Engineer: The target is a BrnT family toxin from the Microgenomates group, possibly a single domain of it: MTVIKSLVWDDWNIDHIARHNVNPEEVEWVCSTRNVFAKGKQGTYKVIGQTQSGRYLTVIVAPRGRGWFYPVTARDSDKKEKRNVKNKIRT

The starting binder is a nanobody: QVQLVESGGGLVQAGGSLRLSCAASGFTSDRLLMRWYRQAPGKEREWVAAIISRTGSTYYADSVKGRFTISRDNAKNTVYLQMNSLKPEDTAVYYCNVLDYSRPGSPGSYWGQGTQVTVSA

A model of the two together, with the target as the first chain:
Amino acid sequence: MTVIKSLVWDDWNIDHIARHNVNPEEVEWVCSTRNVFAKGKQGTYKVIGQTQSGRYLTVIVAPRGRGWFYPVTARDSDKKEKRNVKNKIRT
Amino acid sequence: QVQLVESGGGLVQAGGSLRLSCAASGFTSDRLLMRWYRQAPGKEREWVAAIISRTGSTYYADSVKGRFTISRDNAKNTVYLQMNSLKPEDTAVYYCNVLDYSRPGSPGSYWGQGTQVTVSA
Repeated sequence: MTVIKSLVWDDWNIDHIARHNVNPEEVEWVCSTRNVFAKGKQGTYKVIGQTQSGRYLTVIVAPRGRGWFYPVTARDSDKKEKRNVKNKIRT
Repeated sequence: QVQLVESGGGLVQAGGSLRLSCAASGFTSDRLLMRWYRQAPGKEREWVAAIISRTGSTYYADSVKGRFTISRDNAKNTVYLQMNSLKPEDTAVYYCNVLDYSRPGSPGSYWGQGTQVTVSA
């Protein structure tokens, strides 16, 4: 059911998300469970959802083809993004 | 076969220090995110600190910043957690964890058995 089949990790993006206190497992969870998936700037996509612990994350991903995506950055969601997720995927 | 063995836990008075070790063997990649987690009785396991093996970059949970230091011995493939200014709230089982991100789409996560840290008032 998800557009994202797999995520690509390297030293750069692991280091980048760690600056926001985000672990790769949190990004994997958000991208593979119920989320808001929307077009972003310059061919990227915004993925908004909750981690297993309930933390709201916004993940920016770049497509790599055939359902593979590269997480460019991840951060805590803002108020508007949290509201959007609550309205669409609250269970 | 991948193995993670923690050591260095024990009983210490508040304000004291401990150094935890995690001997990691069986990894064939240097693309490793090496981490410490802890779990207090009745609580969820929480992340404490991380080091990226290739870059040496370190990251810490807010609750331990300035008190704990994660480091790695490249020659021995051993990860350390130096814990200073210990508080009773730091009492937990501490787990070594390694995330192997060398394979796209299937990062492997490995856990040690844990080592008990008890901080008395």

Where do they meet?

Analyst: At a surface of helices, loops and strands. Numbering sequentially along each chain, with no antibody scheme, the binder's Leu33, Ile52, Leu99 and Tyr101 cover a nonpolar patch formed by the target's Trp9, Ile14 and Pro24. Around it, the target's acidic Asp11, Asp15 and Glu25 meet the binder's Arg54, Tyr59 and Arg35, respectively. All structures and outcomes here are computed, and none is measured. Each step is compared with the reference, the best design so far.

Engineer: Evaluate R35T, in CDR1: better binder, worse binder, or equivalent?

Analyst: Better, by prediction, and it becomes the reference. Arg35 forms a salt bridge with the target's Glu25, whereas Thr35 only grazes the target's Asn23. Meanwhile the binder's Trp47, Tyr59 and Asn97 gain contacts with the target's Asn21, Arg19 and Asn23, respectively. Removing a long side chain may let the surfaces settle together, outweighing the lost charge pair.

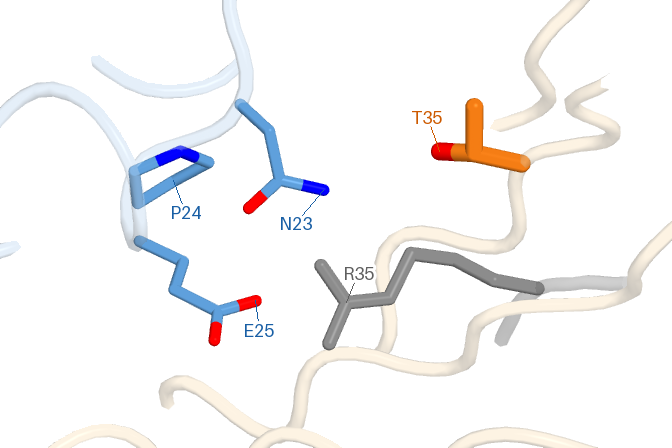
R35T near the target's Asn23, Pro24 and Glu25, with the old side chain gray, the new one orange and target residues blue. Each close-up shows one of several predicted models, with close polar atoms joined by dashes; the text follows the consensus of the predictions, so the two can differ.

Engineer: Does Y101K, in CDR3, strengthen the binder's hold on the target?

Analyst: No, predicted binding gets far weaker, so Tyr101 stays. It lies against the target's Asp10, Asp11 and Ile14 and hydrogen-bonds to Asp11. With lysine, no reliable pose emerges. A positive charge looks suited to those aspartates, but a flexible chain probably cannot replace the ring's broad surface.

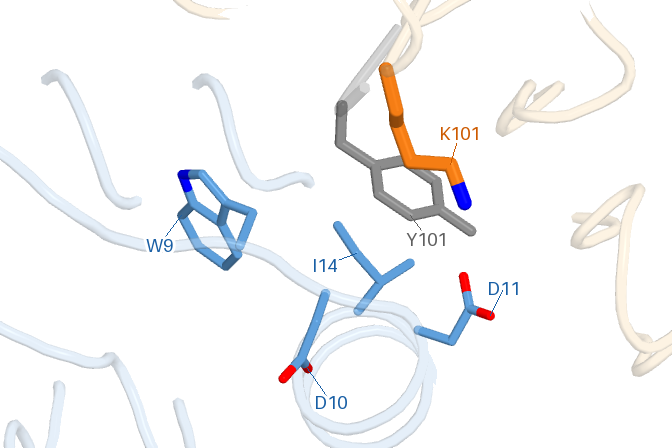
Y101K laid onto the earlier design's pose, beside the target's Trp9, Asp10, Asp11 and Ile14.

Engineer: Suppose Y101F were present. Would this be a poorer binder?

Analyst: Yes, a far poorer one in the prediction, and the swap is dropped. Phe101 touches the target's Trp9, Asp10 and Ile14 but loses Asp11. Distant contacts shift too: the binder's Ile52, Tyr59 and Asn97 lose partners, while its Tyr37 and Trp47 gain some. The cost may come from that wider rearrangement in this particular design, more than from the missing hydrogen bond itself.

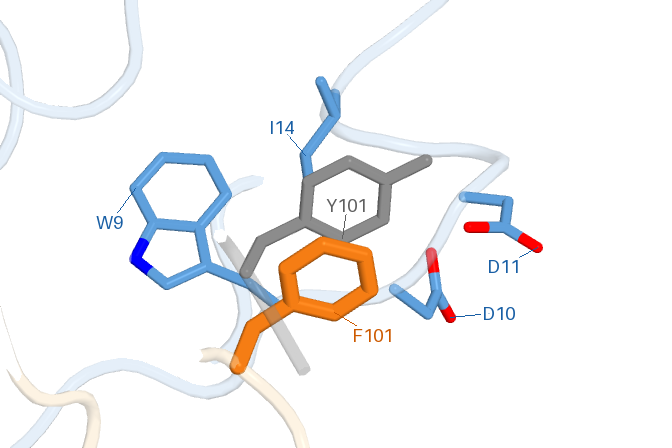
Y101F with the target's Trp9, Asp10, Asp11 and Ile14.

Engineer: Would Y59W, in CDR2, hurt how the binder sticks?

Analyst: Yes, it's predicted to hurt, so Tyr59 remains. Tyrosine hydrogen-bonds to the target's Asp15 and rests on Ala18 and Arg19. Tryptophan touches Asp15 and Ala18 but gives up the bond and Arg19. The binder's Ile52, Asn97 and Leu99 also lose contacts, suggesting that the bulkier ring disturbs the fit.

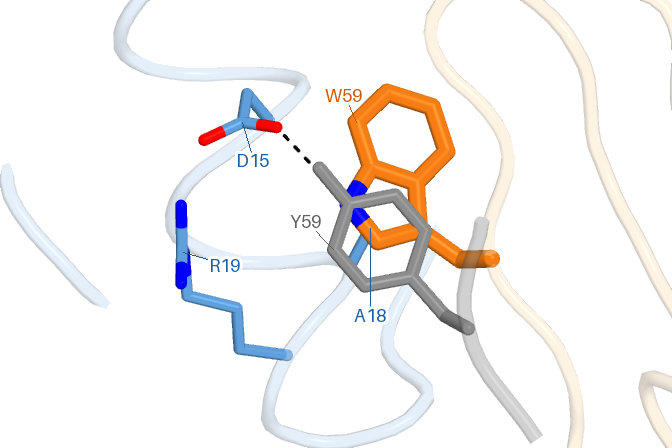
Y59W with the target's Asp15, Ala18 and Arg19.

Engineer: Evaluate L99F, in CDR3: better, worse, or equivalent?

Analyst: A far better predicted binder, and the new reference, with Thr35 retained. Leu99 reaches the target's Pro24 and Glu25. Phe99 keeps those and extends to Trp9, Ile14 and Glu28, while the binder's Tyr101 also meets that tryptophan. The ring appears to fill nonpolar space that leucine leaves open.

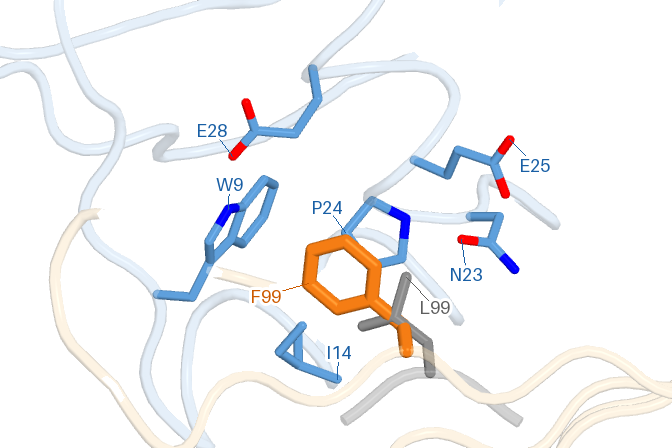
L99F among the target's Trp9, Ile14, Asn23, Pro24, Glu25 and Glu28.

Engineer: Does F99Y strengthen the hold?

Analyst: No, computed binding stays roughly where it was, and the reference keeps Phe99. Tyrosine still lies on the target's Pro24 and Glu25 and adds a hydrogen bond to Glu28, but leaves Trp9 and Ile14. The polar gain plausibly offsets the nonpolar loss.

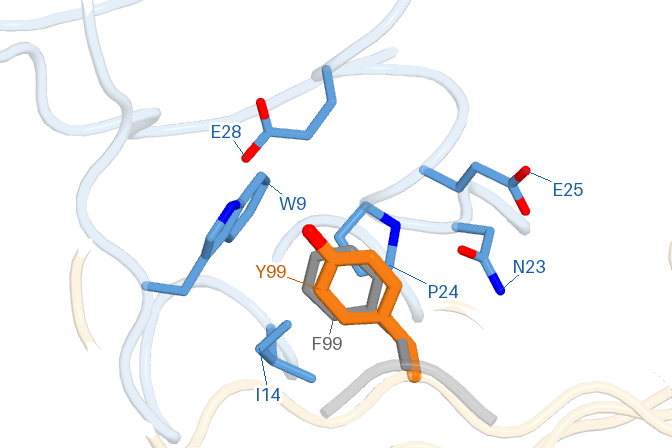
F99Y among the target's Trp9, Ile14, Asn23, Pro24, Glu25 and Glu28.

Engineer: Suppose CDR3 carried S102A. Would the binder be poorer?

Analyst: No, it's expected to be about as good as before, and Ser102 stays. Neither serine nor alanine makes lasting contact with the target, so the hydroxyl seems to contribute little.

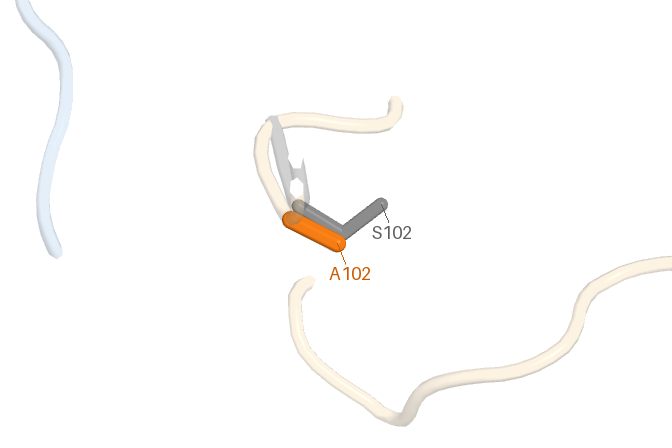
S102A, with no target residue close enough to be drawn.

Engineer: Would T35S hurt how it sticks?

Analyst: No, it's predicted to help, and Ser35 joins Phe99 in the reference. Thr35 by now hydrogen-bonds to the target's Asn23, while serine has no stable partner. The gains are in the binder's framework: Trp47 adds the target's Ala18 and Val22, and Glu44 reaches the target's Ser53. The binder's Tyr59 does lose the target's Asp15 and Arg19. Again, a smaller residue at 35 seems to let the framework approach.

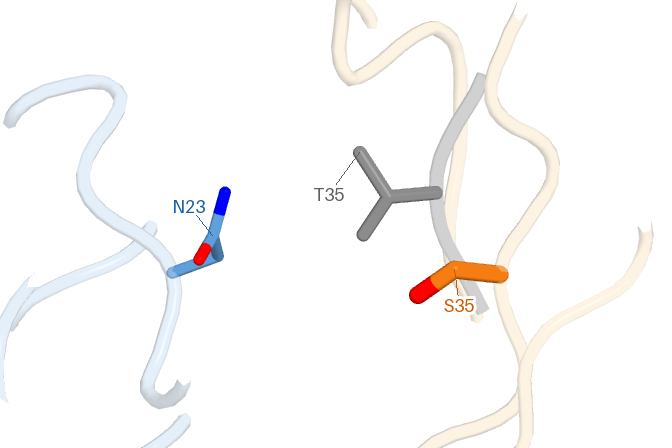
T35S near the target's Asn23.

Engineer: Evaluate S109G, in CDR3: better, worse, or equivalent?

Analyst: Worse, as modelled, so Ser109 is kept. Its hydrogen bond to the target's Glu25 gives way to a glancing contact. Glycine has no hydroxyl to offer the carboxylate, and may also loosen the loop.

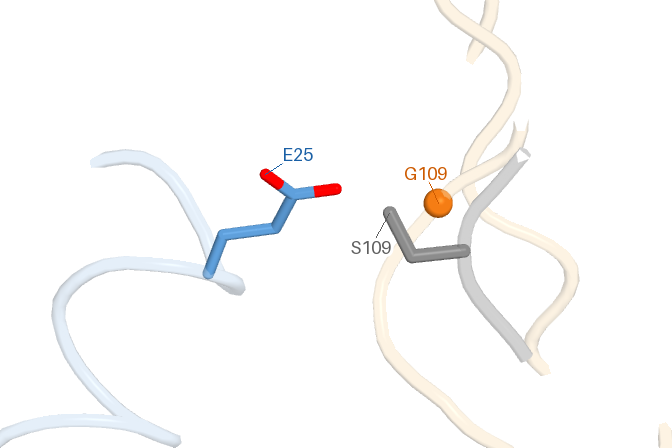
S109G beside the target's Glu25.

Engineer: Does F99L strengthen the hold on the target?

Analyst: No, predicted binding gets far weaker, and Phe99 stays. The ring spans the target's Trp9, Ile14, Pro24 and Glu28, while leucine retains only Pro24. The binder's Trp47 and Ile52 lose contacts as well, and its Tyr59 regaining the target's Asp15 does not compensate. Phenylalanine is thus favored with either threonine or serine at 35.

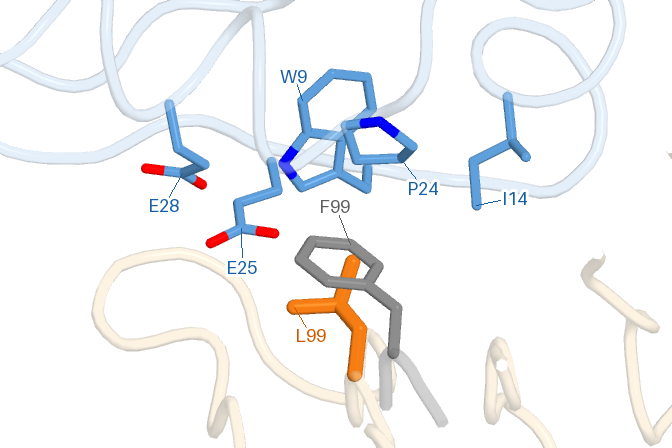
F99L among the target's Trp9, Ile14, Pro24, Glu25 and Glu28.

Engineer: Suppose T55N were present in CDR2. Would that make a poorer binder?

Analyst: No, about as good by prediction, leaving the reference unchanged. Thr55 leans on the target's Asp11, and asparagine only brushes it. That contact probably matters little, since the binder's Arg54 and Tyr101 already engage this aspartate.

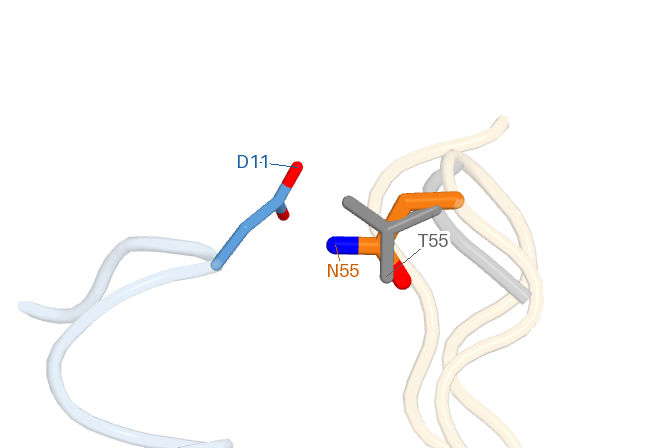
T55N beside the target's Asp11.

Engineer: Would G105R, in CDR3, hurt how it sticks?

Analyst: Yes, it's expected to hurt, so Gly105 remains. Glycine's backbone hydrogen-bonds to Ser6 on a target strand. Arginine trades that for contact with the target's Trp68. The binder's Pro104 gains a backbone bond to the target's Trp9, but Phe99 loses the target's Glu28. The loop likely needs glycine's small size or backbone freedom to sit as it does.

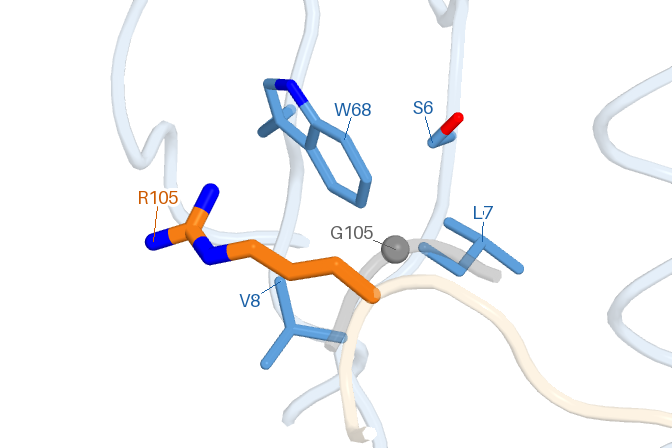
G105R with the target's Ser6, Leu7, Val8 and Trp68.

Engineer: Evaluate Y101F on the present reference: better, worse, or equivalent?

Analyst: Equivalent in this prediction, and Tyr101 is retained. Phenylalanine again loses the target's Asp11 while touching Trp9, Asp10 and Ile14, but now the other contacts hold. Ser35 and Phe99 may steady the pose enough to make the hydroxyl dispensable, though neither is examined separately for that. The same swap can fare very differently in another background.

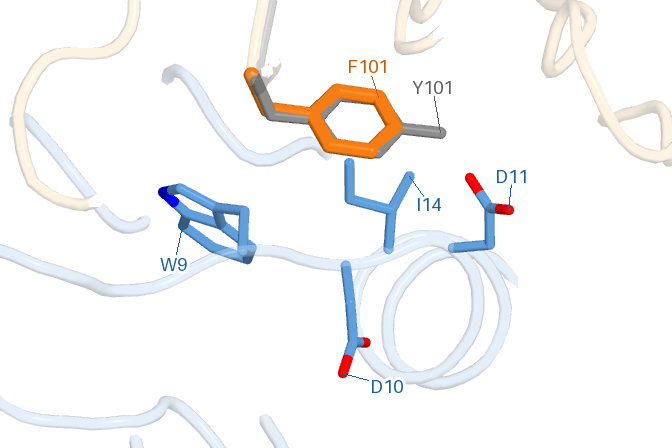
Y101F in the later design, with the target's Trp9, Asp10, Asp11 and Ile14.

Engineer: Does N97K, in CDR3, strengthen the hold?

Analyst: No, modelled binding gets weaker, and Asn97 stays. Asparagine skims the target's Glu25, and lysine forms a salt bridge with it. However, the binder's Glu44 and Trp47 lose the framework contacts that came with Ser35. Like Arg35, a long cation aimed at this glutamate may prop the surfaces apart.

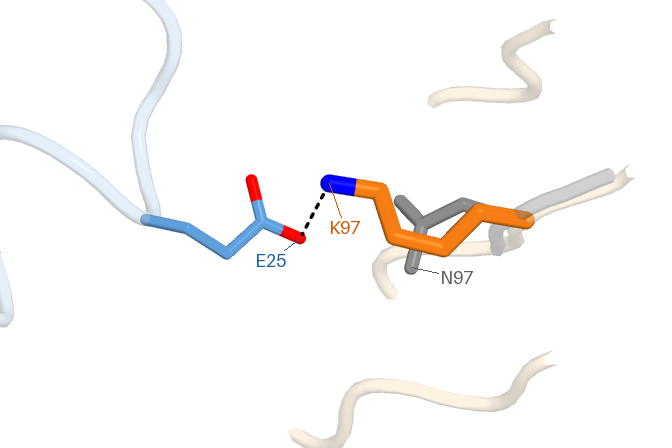
N97K beside the target's Glu25.

Engineer: Suppose T55I were present. Would the binder be poorer?

Analyst: No, it's predicted to do about as well, and Thr55 remains. Isoleucine rests on the target's Asp11 much as threonine does. Polar and nonpolar replacements score alike, suggesting a tolerant edge position.

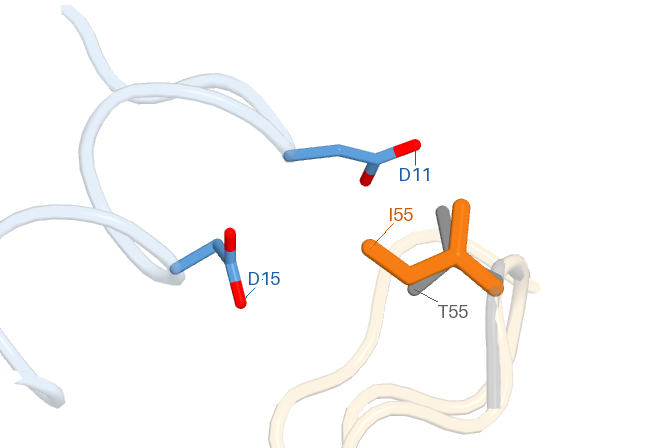
T55I with the target's Asp11 and Asp15.

Engineer: Would S109P hurt how it sticks?

Analyst: Yes, it's predicted to hurt, so the reference keeps Ser109. Proline touches the target's Glu25 but cannot donate serine's hydrogen bond, although the binder's Tyr37 picks one up. The binder's Phe99, Gly105 and Pro107 lose the target's Ile14, Ser6 and Trp9, respectively. Both replacements at 109 remove the bond, and proline's rigidity probably also reshapes CDR3.

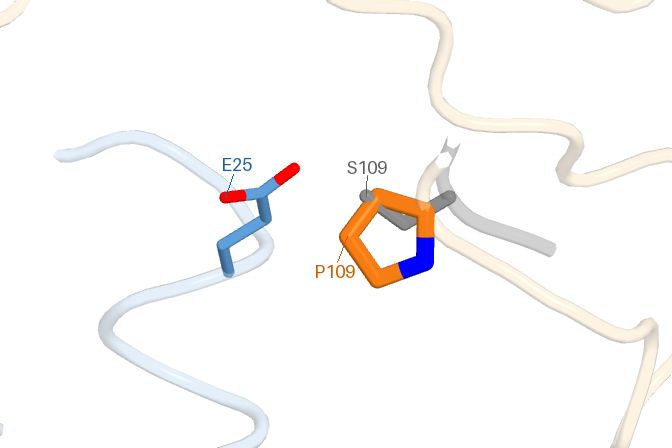
S109P beside the target's Glu25.

Engineer: Evaluate R31K, in CDR1: better, worse, or equivalent?

Analyst: Equivalent, as computed, and Arg31 stays. Arginine only grazes the target's Asp11, and lysine finds no consistent partner. The charge is conserved, and there is apparently little contact to lose.

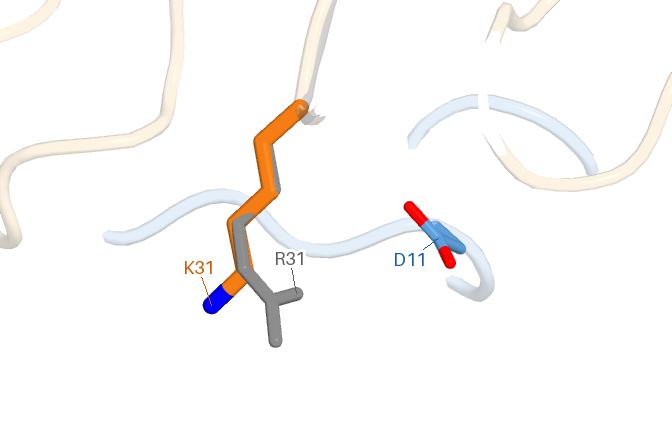
R31K near the target's Asp11.

Engineer: Does P104Y, in CDR3, strengthen the hold?

Analyst: No, predicted binding stays roughly where it was, so Pro104 remains. Proline sits against the target's Trp68, and tyrosine keeps that while adding Val8. The contacts don't explain why the extra surface brings no benefit.

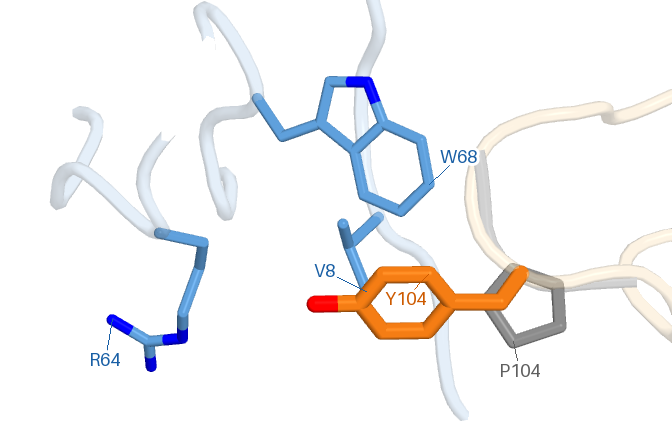
P104Y with the target's Val8, Arg64 and Trp68.

Engineer: Which design comes out best overall?

Analyst: The reference from the T35S step, which differs from the start by R35S and L99F. It is predicted to bind far better than the start, with a confidently modelled interface. Its sequence is: QVQLVESGGGLVQAGGSLRLSCAASGFTSDRLLMSWYRQAPGKEREWVAAIISRTGSTYYADSVKGRFTISRDNAKNTVYLQMNSLKPEDTAVYYCNVFDYSRPGSPGSYWGQGTQVTVSA

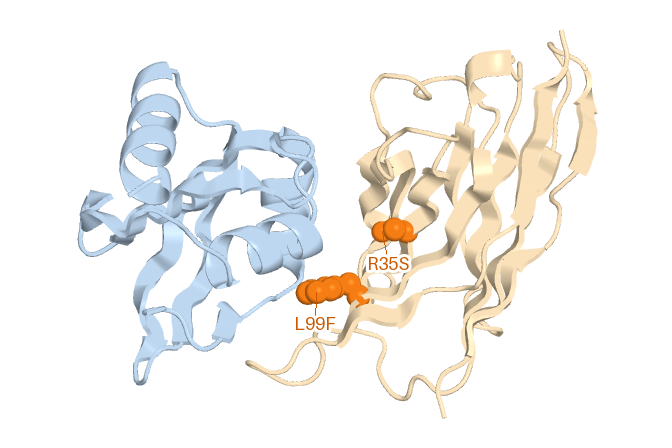
The whole final complex, with the target pale blue, the binder pale orange and side chains that differ from the start as orange spheres.

Engineer: What does this target want from a binder?

Analyst: The predictions favor aromatic cover for the target's Trp9, Ile14 and Pro24 patch. That means phenylalanine or tyrosine at binder position 99 and a ring at 101, where tyrosine is the safer choice across backgrounds. The binder's Leu33 and Ile52 flank that core and its Arg54 pairs with the target's Asp11, though none of these is varied.

They also favor a small residue at binder position 35, apparently so that framework Trp47 can lie along the target's Ala18, Asn21, Val22 and Asn23. Tyrosine is preferred to tryptophan at 59, glycine suits 105 beside the target's strand, and serine at 109 supplies a compact hydrogen bond to the target's Glu25. Binder positions 31, 55, 102 and 104 tolerate the swaps tried, without gain.

The predictions disfavor leucine at 99, lysine at 101, arginine at 105, and glycine or proline at 109. They also argue against reaching for the target's Glu25 with long positive side chains from 35 or 97: the salt bridge forms, but a close overall fit appears to be worth more.